Nanobody design against the DUF5675 domain-containing protein of Termititenax aidoneus

Target sequence: MTHFIYNGLPQPQYKIPTTRGKFKVFRDDGTLDFMVEAISGGAGKGALPSGEYIARGFYDTDDPAMSRYGIGFFIRLEPQFETDRTDLLIHLDGGKLGGLGCICLLPQDAPTNIDEVNRTMDRLGNIMVASLDGVRLTVA

Starting nanobody (VHH): QVQLQESGGGLVQAGGSLRLSCAVSGITVSDYRLYWYRQAPGKQRELVAIILSLGRPYYADSAKGRFTISRDNTKNTVYLQMDNLKPEDTAVYYCNADTLSDDYWGQGTQVTVSS

The site combined a target loop (F58, Y59, D60, T61, D62), a helical face (N118, M121, D122, G125, N126, V129) and the strand residue R76. The nanobody met it mainly through CDR2. Numbering is sequential along each chain and follows no antibody scheme.

All structures and binding effects here were computed, and only experiments could confirm them. Each step edited the template, meaning the best design up to that point.

Step 1. The edits were S53R in CDR2 and L100P and D103E in CDR3. S53 had hydrogen-bonded to target D60, L100 had rested on target Y59 and R76, and D103 had no stable contact. With these edits made, predicted binding was comparable, and the template stayed. R53 kept the backbone bond and formed a salt bridge with target D62, while binder L47 reached target L132. P100 made no lasting contact, and binder R33 and L54 lost some of their hold on the loop, so gains and losses may have cancelled.

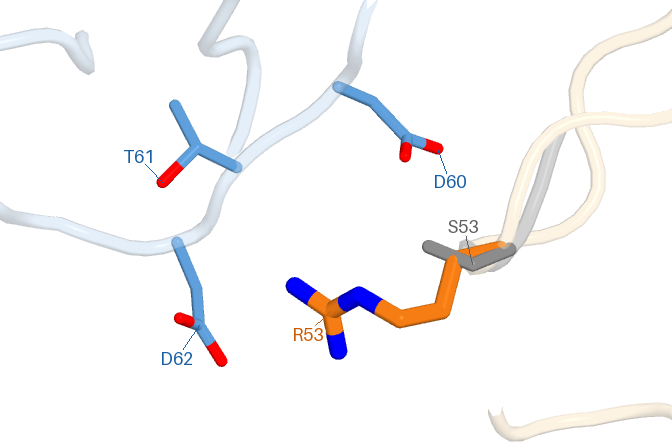
S53R beside target D60, T61 and D62, with the old side chain gray, the new one orange and target residues blue. Here and below, any dashes link polar atoms that lie close in one sampled model; the text goes by what most predictions agree on, which may be fewer bonds.

Step 2. S53G, L54D, R56A and Y58N all fell in CDR2. S53 and L54 had held target D60, R56 had engaged target N118, M121 and D122, and Y58 had covered the helix and target F58. Computed against the template, the outcome was strongly negative for binding. No reliable complex emerged. Likely causes were lost aromatic packing, a lost salt bridge and a new acid beside an acidic loop, though their shares could not be separated.

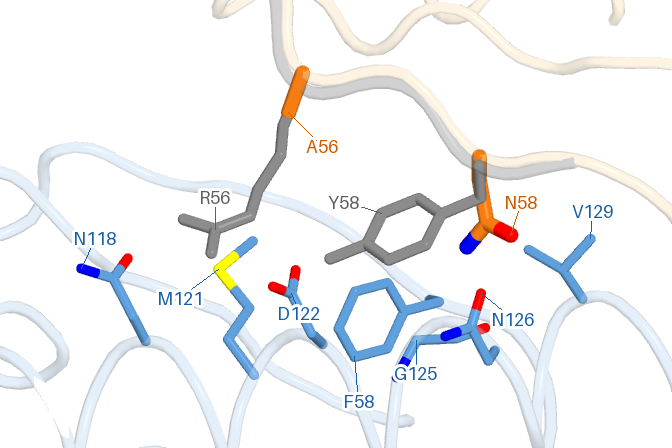
Y58N and R56A, laid onto the template's pose, with target F58, N118, M121 and D122.

Step 3. R33F in CDR1 came with L52K, S53Y and Y58S. R33 had bonded to the backbone of target F58 and touched target Y59, L52 had lain against target F58 and D60, S53 had bonded to that aspartate, and Y58 had spanned the helix. With these introduced, the predicted verdict for binding was severe impairment. The binder could not be placed with confidence, perhaps because polar side chains replaced two that had covered target F58.

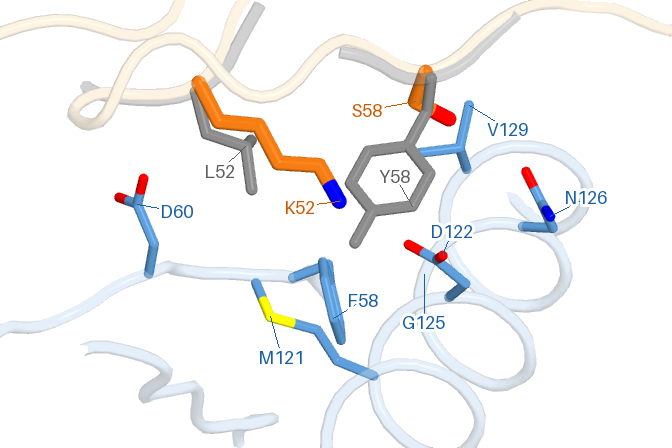
Y58S and L52K, laid onto the template's pose, with target F58, D60 and V129.

Step 4. Y58F removed a hydroxyl in CDR2. The tyrosine had packed against target F58, D122, G125, N126 and V129 and hydrogen-bonded to the backbone of target M121. Owing to this edit, the modelled complex strengthened greatly, and the variant became the template. Phenylalanine kept all the packing without the hydrogen bond. Burying the hydroxyl probably cost more in lost hydration than its bond repaid.

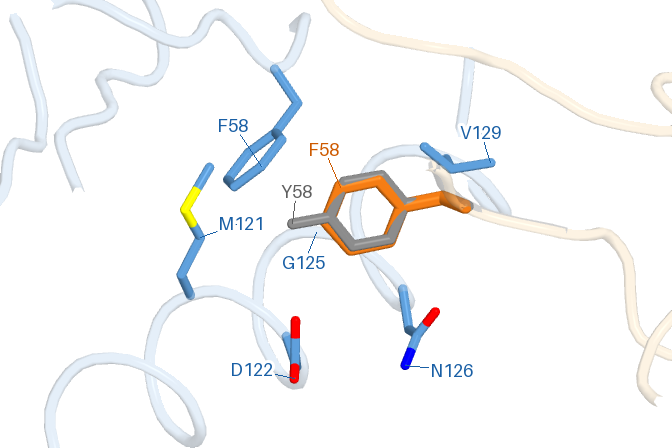
Y58F among target F58, M121, D122, G125, N126 and V129.

Step 5. I50K replaced a CDR2 isoleucine that had leaned on target V129. With this edit made, binding was expected to be far poorer. No dependable pose was found. In this template, the lysine's charge may have gone uncompensated beside a nonpolar patch.

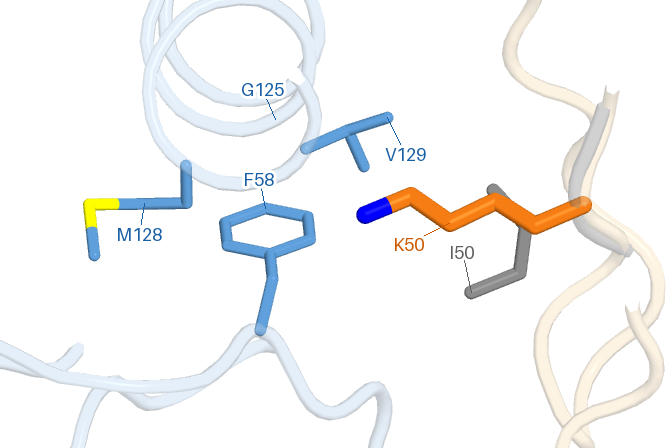
I50K, laid onto the template's pose, with target F58, M128 and V129.

Step 6. L54Y and R56W put two aromatics into CDR2. L54 had lain along target D60 to D62, while R56 had bonded to target N118, touched M121 and paired with D122. Computed against the template, the pair was strongly negative for binding. The binding geometry was uncertain. Tryptophan cannot replace arginine's salt bridge, a plausible cause, although the bulk of either ring may also have mattered.

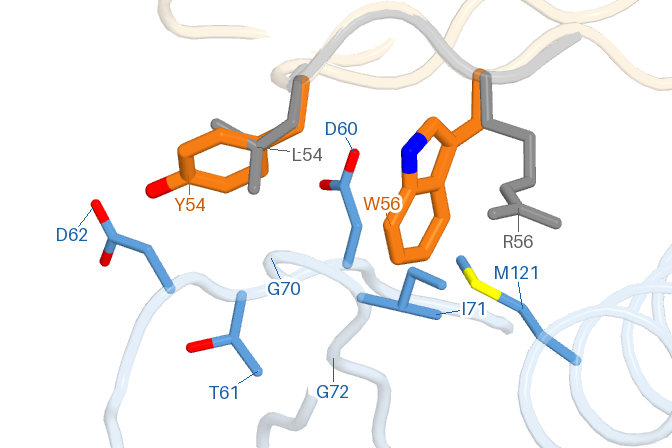
L54Y and R56W, laid onto the template's pose, with target D60, D62, I71 and M121.

Step 7. S53R and L54F changed two residues whose backbones bonded to target D60, with L54 also lying against target T61 and D62. Once they were introduced, the computed verdict was improvement, and both entered the template. The backbone bonds survived, R53 formed a salt bridge with target D60, and F54 kept the leucine's contacts. A positive charge plausibly suited this acidic loop, but neither edit was tested alone.

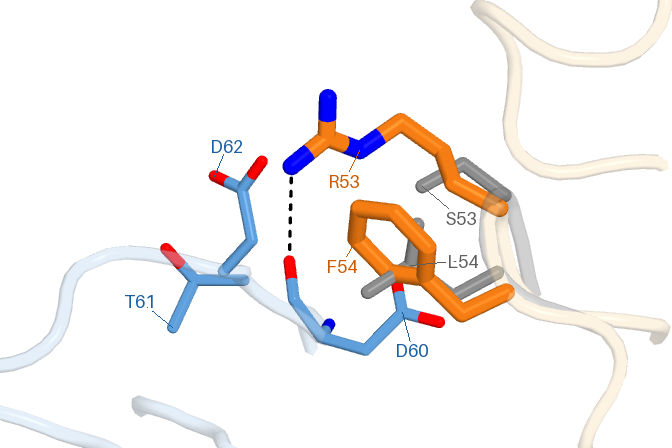
L54F and S53R beside target D60, T61 and D62.

Step 8. The edits were L52V, F54A, F58Y and L100R. Binder L52 and F54 had pressed on the target loop, binder F58 on the helix, and L100 on target Y59 and R76. Owing to this set, the predicted complex weakened greatly. It had no trustworthy pose. Smaller side chains at the loop, the restored hydroxyl and a positive charge near target R76 could each have contributed.

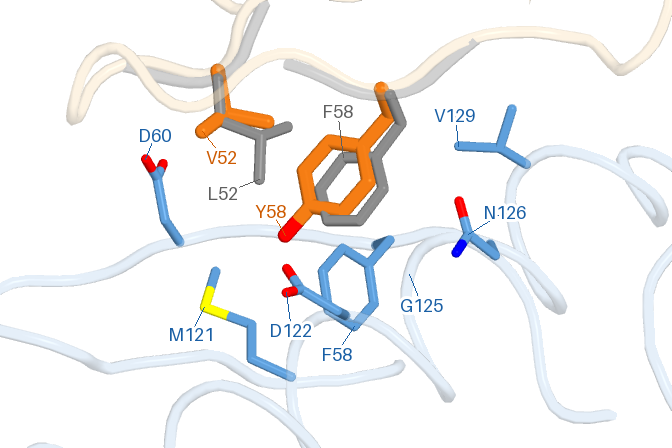
F58Y and L52V, laid onto the template's pose, with target F58, D60, M121 and V129.

Step 9. F58Y was tried alone, on the ring that touched target F58, D122, G125, N126 and V129. With the edit made, predicted binding was far poorer. Tyrosine kept that packing and hydrogen-bonded to target D122. As in step 4, the site appeared to prefer a plain ring even when the hydroxyl found a partner.

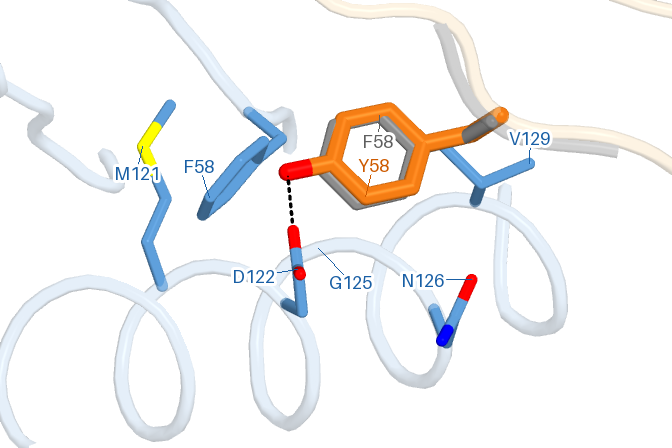
F58Y among target F58, D122, G125, N126 and V129.

Step 10. L52F enlarged the CDR2 residue seated against target F58 and D60. Computed against the template, it was strongly negative for binding. No convincing placement remained, suggesting that the space fitted leucine but not a larger, rigid ring.

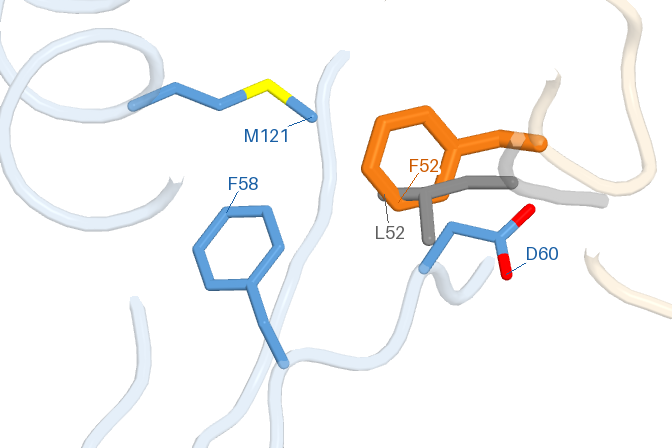
L52F, laid onto the template's pose, with target F58, D60 and M121.

Step 11. G55R added a side chain where a CDR2 glycine had only grazed target D60. With it introduced, the modelled verdict was severe impairment. The pose was unresolved. Despite the nearby acid, arginine may have lacked room or disturbed a turn that needed glycine's backbone freedom.

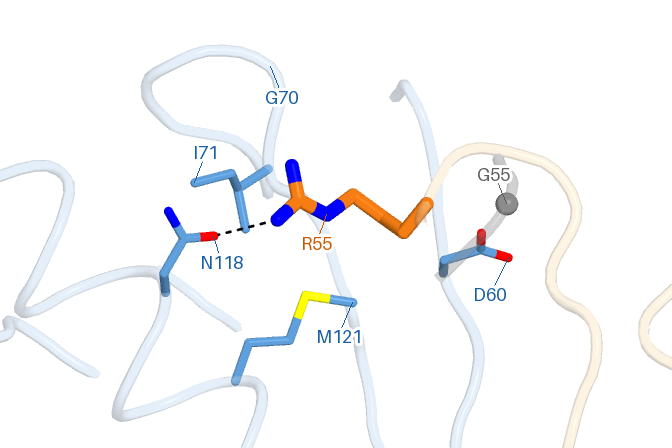
G55R, laid onto the template's pose, with target D60, I71, N118 and M121.

Step 12. G55L put a nonpolar side chain on the same glycine at the edge of target D60. Owing to this edit, the computed complex weakened greatly. L55 made a backbone bond to target D60 and touched D60, I71 and M121, and binder F58 also reached M121. However, binder R33 and R56 lost their hydrogen bonds to target F58 and N118, respectively. The added bulk probably shifted its neighbours.

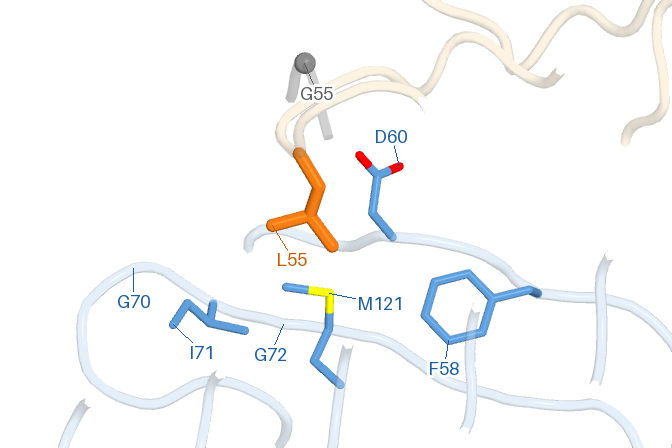
G55L with target F58, D60, I71 and M121.

Step 13. L100R changed the CDR3 leucine that lay on target Y59 and R76. With this edit made, binding was expected to be poorer. R100 lost the tyrosine contact and sat against target R76, where the two positive charges probably repelled each other.

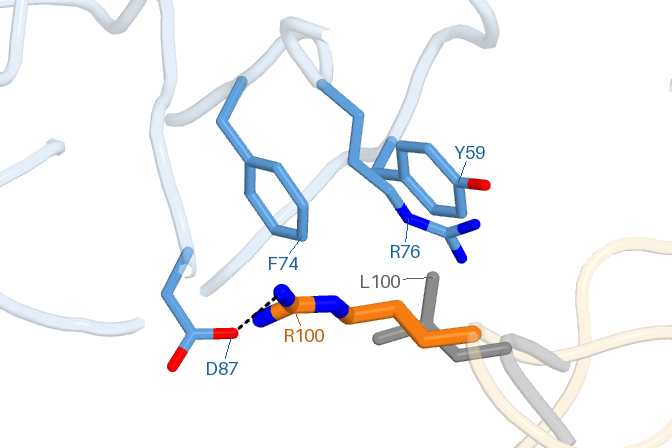
L100R with target Y59, F74, R76 and D87.

Step 14. L52Y, R53K and F54I altered three consecutive CDR2 residues. L52 had touched target F58 and D60, R53 had paired with D60, and F54 had covered target D60 to D62. Computed against the template, the outcome was strongly negative for binding. New contacts could not be reliably assigned. A ring at position 52 was a likely cause, given step 10, though the other edits may have contributed.

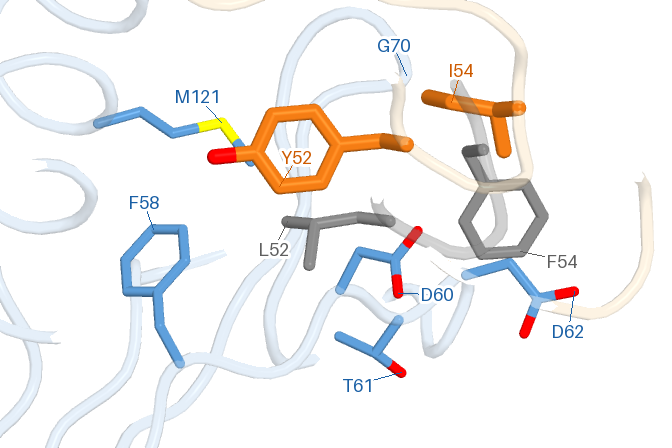
F54I and L52Y with target F58, D60, T61 and D62.

Step 15. T28D and R33Q in CDR1 came with F54L in CDR2 and T99D in CDR3. Neither threonine had a stable contact, R33 had held target F58 and Y59, and F54 had covered target D60 to D62. With these introduced, the predicted verdict was improvement, and all four were carried forward. Q33 kept the arginine's contacts, L54 kept all of phenylalanine's except target T61, and neither aspartate engaged the target. The contacts did not explain the gain.

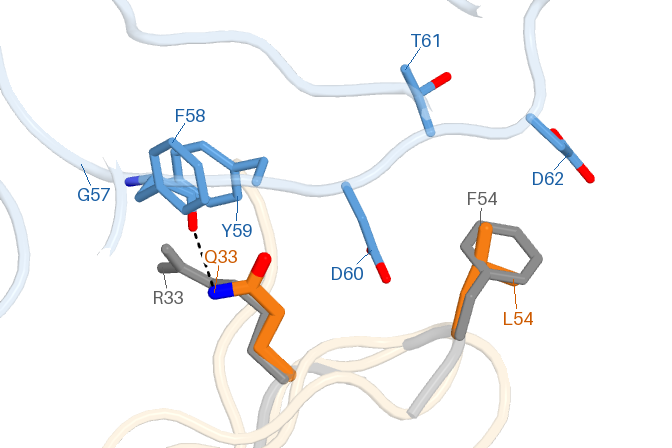
F54L and R33Q with target F58, Y59, D60 and D62.

Step 16. I50K in CDR2 was combined with D98E and D103E in CDR3. I50 had leaned on target V129, D98 had only brushed target Y59, and D103 had no lasting contact. Owing to these edits, the modelled complex strengthened, and the variant became the template. K50 still touched target V129 and bonded to the backbone of target F58. E98 bonded to and lay against target Y59, E103 stayed free, and binder R53 regained its salt bridge with target D60. Since I50K alone had fared badly in step 5, its effect probably depended on context, perhaps the longer reach of E98 or the edits kept in between.

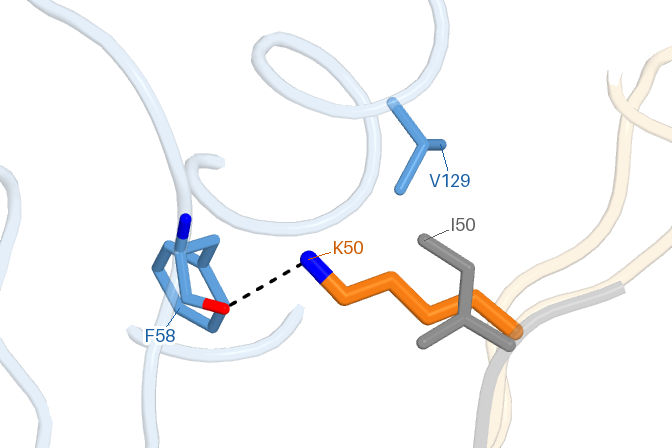
I50K with target F58 and V129.

The design from step 16 was the best overall, with predicted binding far better than at the start. It carried T28D, R33Q, I50K, S53R, Y58F, D98E, T99D and D103E.

Final sequence: QVQLQESGGGLVQAGGSLRLSCAVSGIDVSDYQLYWYRQAPGKQRELVAKILRLGRPFYADSAKGRFTISRDNTKNTVYLQMDNLKPEDTAVYYCNAEDLSDEYWGQGTQVTVSS

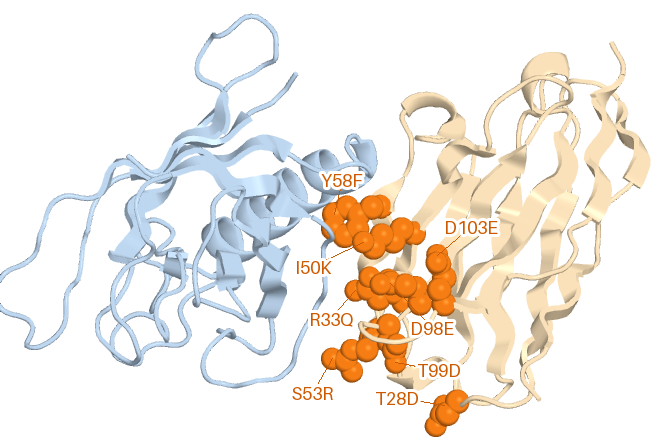
The final complex, with the target pale blue, the binder pale orange and side chains that differ from the start as orange spheres.

The predictions favored an interface carried by CDR2. At the target helix, they preferred phenylalanine to tyrosine at binder position 58, and the best designs kept R56 paired with target D122. At the acidic loop, they favored leucine at binder position 52, glycine at 55, and backbone bonds to target D60 from 53 and 54, with arginine suiting 53 and leucine or phenylalanine suiting 54. Around target F58 and Y59, they favored keeping binder L100 and supported the hydrogen-bonding side chains Q33, K50 and E98, though only within combined edits. They argued against a hydroxyl at binder position 58, a ring at 52, a bulky side chain at 55, a positive charge facing target R76, and K50 without accompanying changes.